The binder, a nanobody, covered an acidic, partly hydrophobic loop and the neighboring helices on a DUF1836 domain-containing protein from Ligilactobacillus.

Target sequence: MENFDIKLWLSDLDDHHLPKWEEFPDFELYMEQLVSLGNSYLACFSETPLTSSMINSYVKKGLMSRPEKKRYRAEHIAELIVISLLKTTYPLETIRNCIERVIRDEESVQIAYDNFSDRFNQTLHALYSGNDSISIKMPATKLECVSISEELAVRAVIYRLVSQKIMSSKNE

Starting nanobody: EVQLVESGGGLVQAGGSLGLSCSASGLTSSILMTGWYRQAPGKQREFVARIFDDGRTKYADTVKGRFTISRDNAKNTVYLQMNSLKPEDTAVYYCSSFLDSGRWYWGQGTLVTVSS

Here is the predicted structure of the unmutated complex.
């Protein structure tokens, strides 16, 4: 009989919510600091530790903005969090296309990130509280289509994380 | 282990003043910045003030001119002097330090209650 307590695990996960932009350190980071910070933010949500090689690859592939003189800022932290979470569920080309669309529509990286973070944290809290319900309203506008796609992407990541944890706990 | 301990919270009348301190111990690398944050009941945590290793400071608009952040490097202690307090300043106040290692550390918080 499995003694894994899903409620306790979800409670711990909900307590480790994604940071908002204002919580980021507001100065320039070296690569090593960015890796350390990223891993601390993502520890509860990813099994694969972040590496400098991964960050370099994201920049080379155009998913993540180039650093200036090997220094990273809040926009890089935000991009890194989003890429790392979506990568668990979506191919990198899909992620790049979504990021380019956000830039093209002139939405700021900060606003886009805070919207993503809010949706992620709200979905976690709803799931933990037992209040998560899936009600997808047919979108009538381009803005509504974008909003629902962002909500679905966040849910896909979270549901994959939760289902994977439950499935792996049966083996212990 | 790195520990941050806040102190100085308590009950104070509107228009009054209160000083908070945040002491750091067990440091494994240098502190790049220390900030104060607060969380009122039923609200999200919000930024209050920061002090950087080079002495620069930053304040939230809601506290500018009333609060002053300062540092005593000899004691590894950061202070928040809060003047002209309002009932809206009632919250649990947390300090947090970002270290050169790329890690945030948080204190447990100290309650400030401002009564009219």
């Amino acid at each position: 009989m499995e003694n894994f307590d899903i409620k306790l695990w979800l409670s711990d996960l909900d307590d480790h919510h994604l940071p908002k932009w204002e919580e980021f350190p507001d100065f320039e980071l070296y690569m090593e600091q960015l890796v350390s910070l990223g891993n601390s933010y993502l520890a509860c949500f990813s099994e694969t530790p972040l590496t400098s090689s991964m960050i370099n690859s994201y920049v080379k592939k155009g998913l993540m903005s180039r650093p200036e003189k090997k220094r990273y800022r809040a926009e890089h932290i935000a991009e890194l969090i989003v890429i790392s979470l979506l990568k668990t569920t979506y191919p990198l080309e899909t992620i790049r296309n979504c990021i380019e669309r956000v830039i093209r529509d002139e939405e700021s990286v900060q606003i886009a990130y805070d919207n993503f973070s809010d949706r992620f944290n709200q979905t976690l809290h709803a799931l933990y509280s037992g209040n998560d319900s899936i009600s997808i309203k047919m979108p009538a506008t381009k803005l509504e289509c974008v909003s629902i796609s962002e909500e679905l992407a966040v849910r896909a990541v979270i549901y994959r994380l939760v289902s994977q944890k439950i499935m792996s706990s049966k083996n212990e | 282990e790195v520990q941050l301990v806040e102190s100085g919270g308590g009950l104070v009348q509107a228009g009054g003043s209160l000083g908070l301190s945040c002491s750091a111990s067990g440091l494994t690398s240098s502190i790049l910045m220390t900030g104060w944050y607060r969380q009122a009941p039923g609200k999200q945590r919000e930024f209050v003030a920061r002090i950087f290793d080079d002495g620069r400071t930053k304040y939230a608009d809601t506290v500018k001119g009333r609060f002053t952040i300062s540092r005593d490097n000899a004691k590894n202690t950061v202070y928040l002097q809060m003047n002209s307090l309002k009932p809206e300043d009632t919250a649990v106040y947390y300090c947090s330090s970002f270290l050169d290692s790329g890690r945030w550390y948080w204190g447990q918080g100290t309650l400030v209650t401002v009564s009219s």

All structures and binding changes described here were predicted by computation, not observed in experiments. Numbering is sequential along each chain and follows no antibody scheme.

At the start, binder L32, M33 and F98 lay against the target loop around P25 and F27, while binder R45, R50 and K58 formed salt bridges with target E23 or D26. CDR3 ran along the target helix from Q33 to Y41.

## Mutant 1: positions 50, 98 and 103

With R to P at position 50, F to V at 98 and R to G at 103, computed binding went down. Binder R50 had bonded to target D26 and the E22 backbone, and binder F98 had covered target P25, F27 and L29; binder R103 only grazed the helix. The mutant could not be placed reliably, but losing both a charge pair and hydrophobic bulk was a plausible cause.

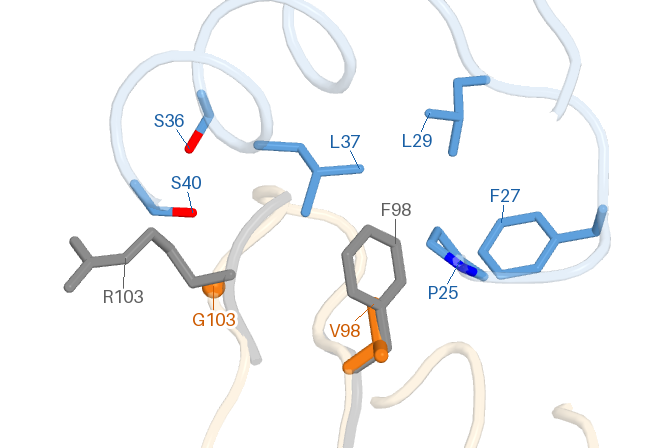
F to V at 98 and R to G at 103, overlaid on the earlier pose, with old side chains gray, new ones orange and target residues, including P25, F27 and S40, blue. Only one of the repeated predictions is pictured each time, with dashes for its possible hydrogen bonds; some don't hold up in repeat predictions, and the text doesn't count them.

## Mutant 2: positions 50, 52 and 102

Predicted affinity was far lower after R to D at position 50, F to Y at 52 and G to K at 102. Binder R50 and F52 had both contacted target D26, and binder G102 had shared a backbone hydrogen bond with target L37. No dependable pose emerged, though an aspartate facing target D26 would probably be repelled.

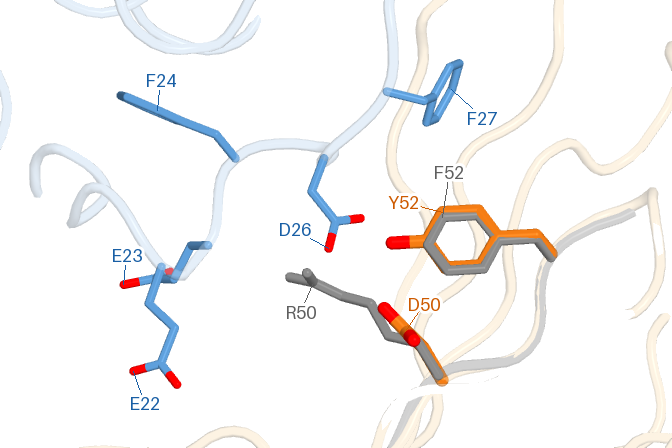
R to D at 50 and F to Y at 52, overlaid on the earlier pose near target E22 and D26.

## Mutant 3: positions 33 and 100

M to H at position 33 with D to Y at 100 was computed to be strongly unfavorable. Binder M33 had rested on target P25 and F27, and binder D100 had hydrogen-bonded to target Q33. Histidine may have been too polar or tyrosine too large, but the new geometry was uncertain.

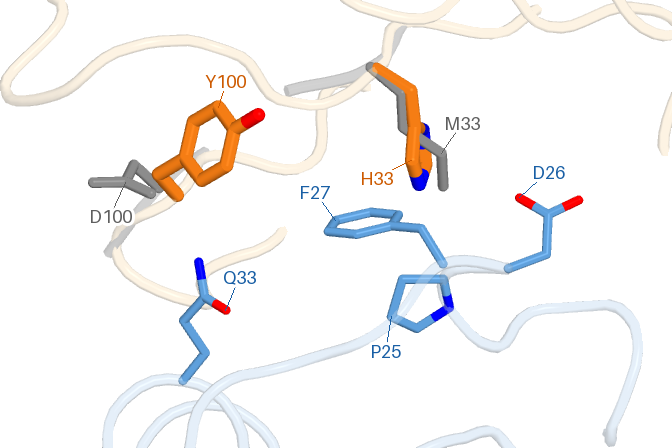
M to H at 33 and D to Y at 100, superimposed on the earlier pose beside target P25, F27 and Q33.

## Mutant 4: positions 101 and 102

The mutant carrying S to V at position 101 and G to R at 102 underperformed in silico. The original residues had held target S36 and L37 through backbone hydrogen bonds. Larger side chains may have distorted this stretch of CDR3, although there was no trustworthy pose to confirm it.

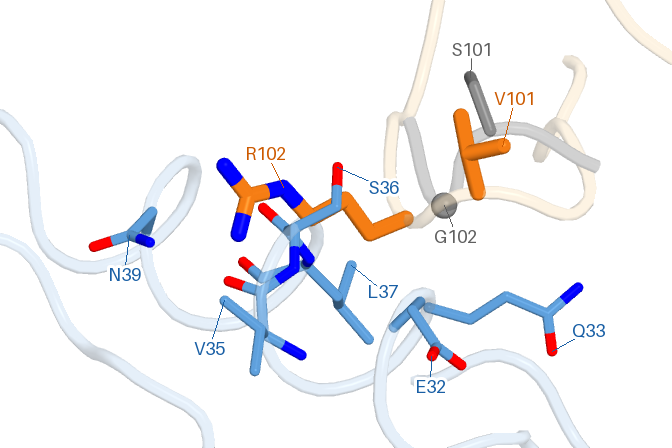
S to V at 101 and G to R at 102, set on the earlier pose near target Q33, S36 and L37.

## Mutant 5: position 102

G to E at position 102, on its own, sent computed binding sharply down. Glycine had bonded to the backbone of target L37, whereas the mutant had no convincing placement. This isolated position 102 as sensitive, perhaps because so close an approach to the helix needs glycine's small size or flexibility.

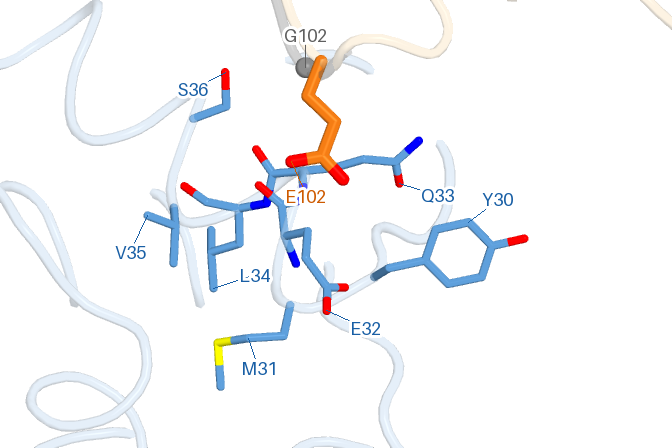
G to E at 102, overlaid on the earlier pose beside target E32, Q33 and S36.

## Mutant 6: positions 52 and 102

With F to I at position 52 and G to Q at 102, the nanobody was expected to be a weaker binder. Whether the old contacts with target D26 and L37 survived was unclear. Replacing the glycine was again a likely cost, though the isoleucine's share could not be separated.

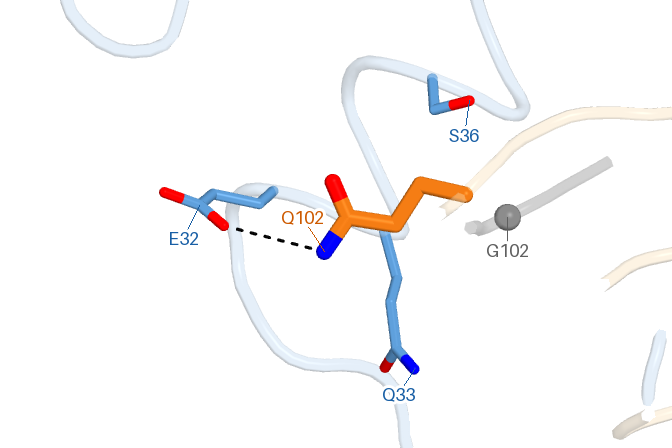
G to Q at 102, with target E32, Q33 and S36.

## Mutant 7: positions 33 and 52

M to Y at position 33 and F to S at 52 gave lower predicted affinity. Between them, the old side chains had covered target P25, D26 and F27. Tyrosine may have crowded this loop while serine left a gap, but the modelled complex was too uncertain to tell.

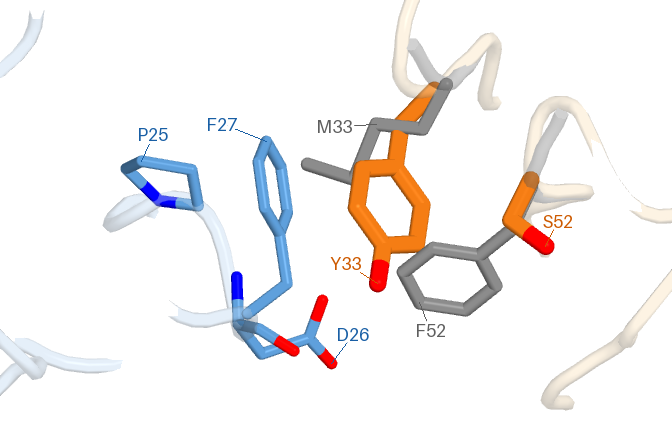
M to Y at 33 and F to S at 52, placed on the earlier pose by target P25, D26 and F27.

## Mutant 8: position 33

After M to L at position 33, computed binding went up, and this mutant became the working design. Leucine touched target P25 and F27 just as methionine had, and binder R50 gained a hydrogen bond to the target E23 backbone. The less flexible leucine may have fitted the same hydrophobic patch more snugly.

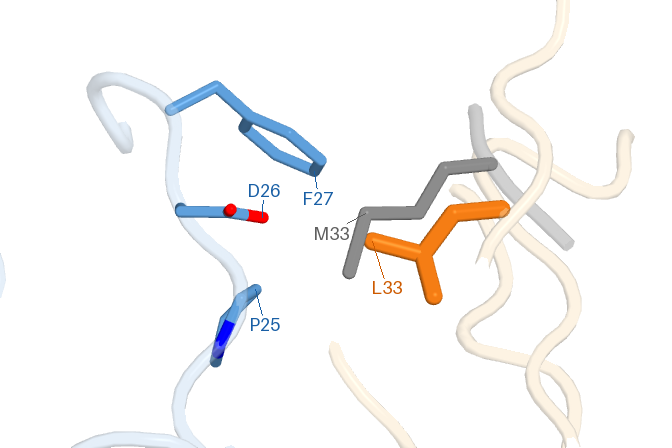
M to L at 33, with target P25, D26 and F27.

## Mutant 9: positions 33, 50 and 101

The combination of L to V at position 33, R to N at 50 and S to L at 101 underperformed badly in silico. Binder L33 had met target P25 and F27, binder R50 had bonded to target E23, F24 and D26, and binder S101 to target S36. No reliable pose was found; the shorter valine and asparagine may have failed to reach the loop.

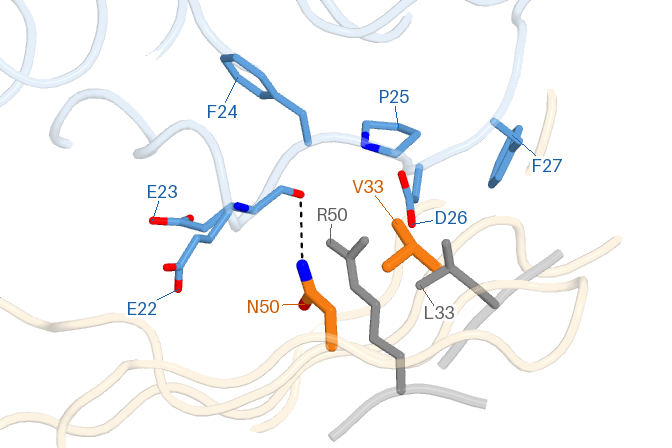
R to N at 50 and L to V at 33, with target E22 through F27.

## Mutant 10: positions 33, 50 and 98

L to F at position 33, R to Y at 50 and F to L at 98 were together computed to be highly unfavorable. All three original residues had gripped the target loop, and the mutant's placement was unresolved. Tyrosine could not keep the salt bridge to target D26, and two new rings may have crowded the site.

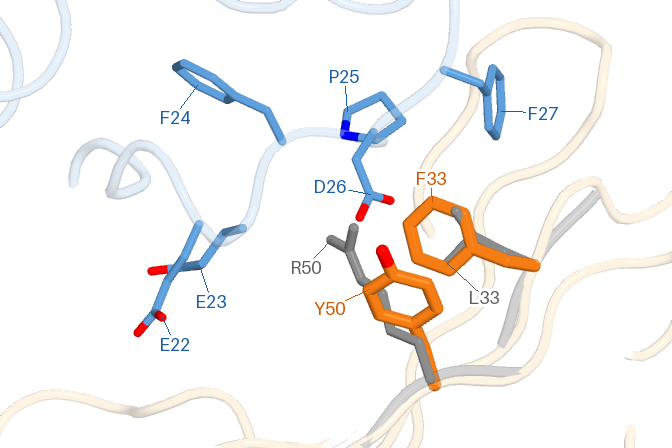
R to Y at 50 and L to F at 33, overlaid on the earlier pose along target E22 through F27.

## Mutant 11: positions 50 and 52

Predicted affinity was far higher with R to K at position 50 and F to Q at 52, and both mutations entered the working design. Lysine hydrogen-bonded to the backbone of target E22 and F24, without arginine's salt bridge to D26. Glutamine kept phenylalanine's packing against target D26 and F27 and added a bond to the D26 backbone.

Elsewhere, binder Q44 gained contacts with target D14 and H17, while binder R45 and K58 lost their salt bridges and S101 its bond to target S36. Bonding to the loop's backbone may therefore have mattered more than pairing with its charges.

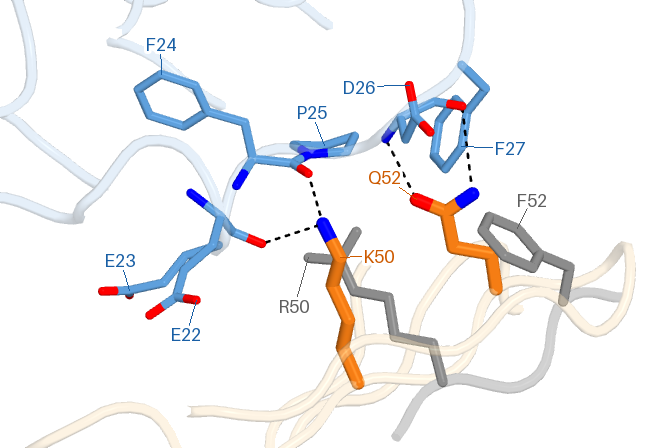
R to K at 50 and F to Q at 52, with target E22, F24, D26 and F27.

## Mutant 12: positions 50 and 102

K to R at position 50 plus G to Y at 102 drove computed binding steeply down. Binder K50 had bonded to target E22 and F24, and binder G102, in this working design, to target S36; the new contacts could not be established. Since arginine had been tolerated earlier, suspicion fell on the tyrosine, though the reversion may also have contributed.

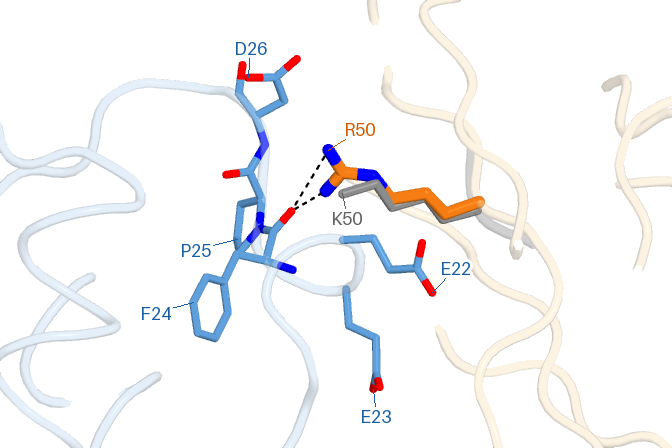
K to R at 50, with target E22 through D26.

## Mutant 13: positions 98, 101 and 104

With F to M at position 98, S to E at 101 and W to L at 104, the mutant outperformed the working design in silico and replaced it. Methionine kept target F27 and L37 and exchanged L29 for P25. Glutamate's backbone bonded to target S36, where serine had lost steady contact. Tryptophan had by then rested only on target L37, whereas leucine also reached S40 and Y41 and made a backbone bond to S40.

Binder G102 switched from target S36 back to L37, and binder Y37 gained a bond to target E23. Slimmer hydrophobic residues may have let CDR3 settle closer, but no mutation was tested alone.

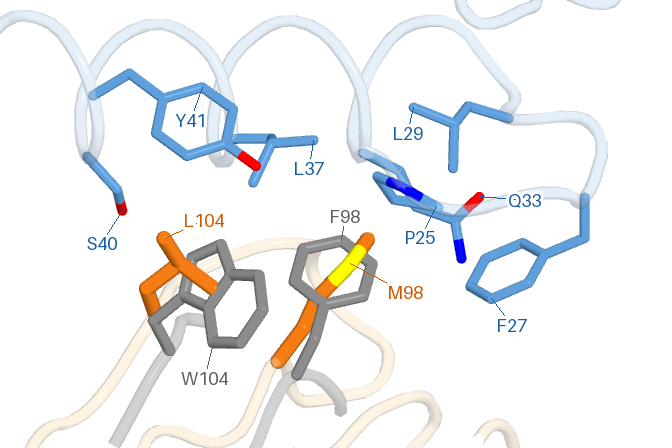
F to M at 98 and W to L at 104, with target P25, F27, L37, S40 and Y41.

## Mutant 14: position 56

R to N at position 56 left predicted affinity essentially unchanged and was not kept. Arginine had lain against target D26 and bonded to its backbone, while asparagine made no lasting contact. That interaction apparently contributed little.

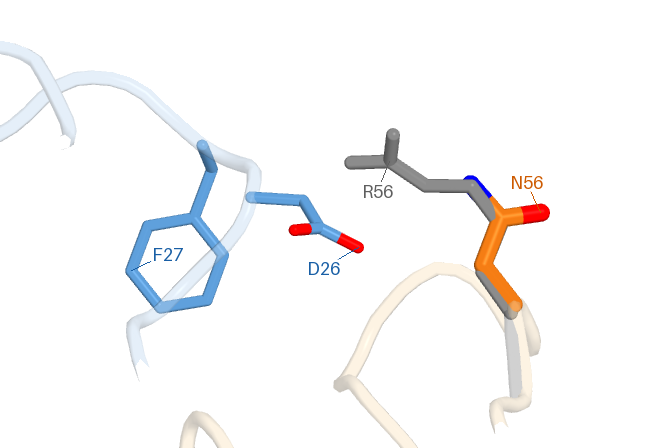
R to N at 56, with target D26 and F27.

## Mutant 15: positions 33, 50 and 104

After L to I at position 33, K to H at 50 and L to I at 104, the design was expected to be a much weaker binder. Binder I33 still met target P25 and F27, but histidine only brushed the loop, losing lysine's hydrogen bonds. Binder I104 kept target L37 and lost S40 and Y41. Framework contacts with target E23 and H125 also disappeared, and new ones elsewhere with D26 and S36 evidently did not compensate.

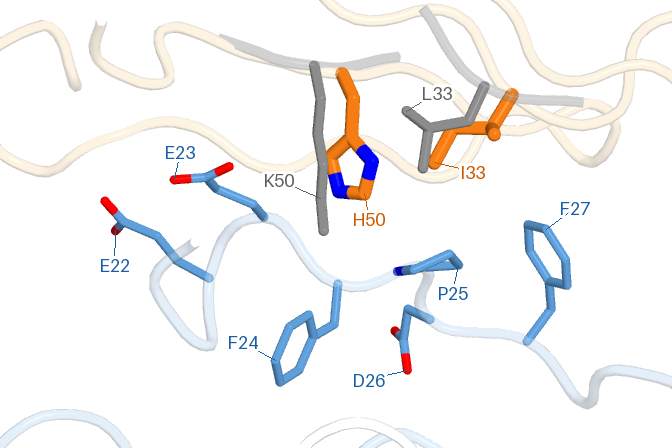
K to H at 50 and L to I at 33, with target E22 through F27.

## Mutant 16: positions 102 and 103

G to M at position 102 and R to K at 103 lowered predicted affinity. Methionine traded glycine's bond to target L37 for one to S40 and lay against target F27, Q33, S36 and L37. Lysine, like arginine, hardly reached the helix. Binder L33 and M98 both lost target F27, suggesting that the new methionine displaced existing packing.

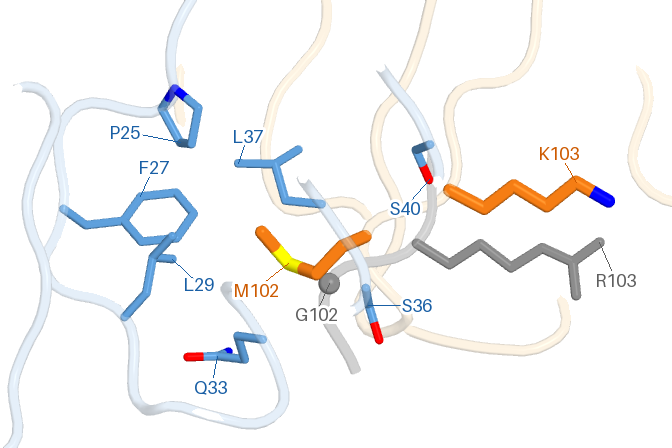
G to M at 102 and R to K at 103, with target F27, Q33, S36, L37 and S40.

## The final design

Mutant 13 was the best overall, with far higher predicted affinity than the start and a confidently modelled interface. It carried M to L at position 33, R to K at 50, F to Q at 52, F to M at 98, S to E at 101 and W to L at 104.

Final sequence: EVQLVESGGGLVQAGGSLGLSCSASGLTSSILLTGWYRQAPGKQREFVAKIQDDGRTKYADTVKGRFTISRDNAKNTVYLQMNSLKPEDTAVYYCSSMLDEGRLYWGQGTLVTVSS

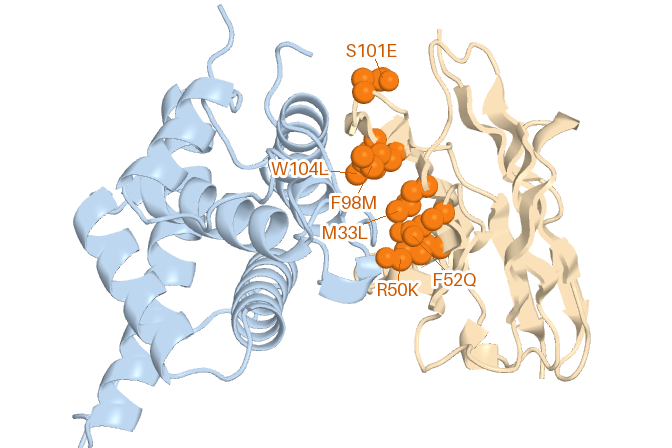
The final complex, with the target pale blue, the binder pale orange and side chains that differ from the start as orange spheres.

## What the predictions favored

The predictions favored medium-sized hydrophobic side chains at binder positions 33, 98 and 104 (leucine, methionine and leucine), covering target P25, F27, L37 and Y41. They also favored long hydrogen-bond donors, lysine at 50 together with glutamine at 52, reaching the target backbone at E22, F24 and D26. Binder positions 100 to 102 held the helix through their own backbone, while arginine at 56 appeared dispensable.

The clearest thing to avoid was replacing binder G102, since every mutant that did so underperformed in silico. Aromatic residues at 33 and anything tried at 50 other than lysine or arginine also looked unfavorable, although those were only seen alongside other mutations.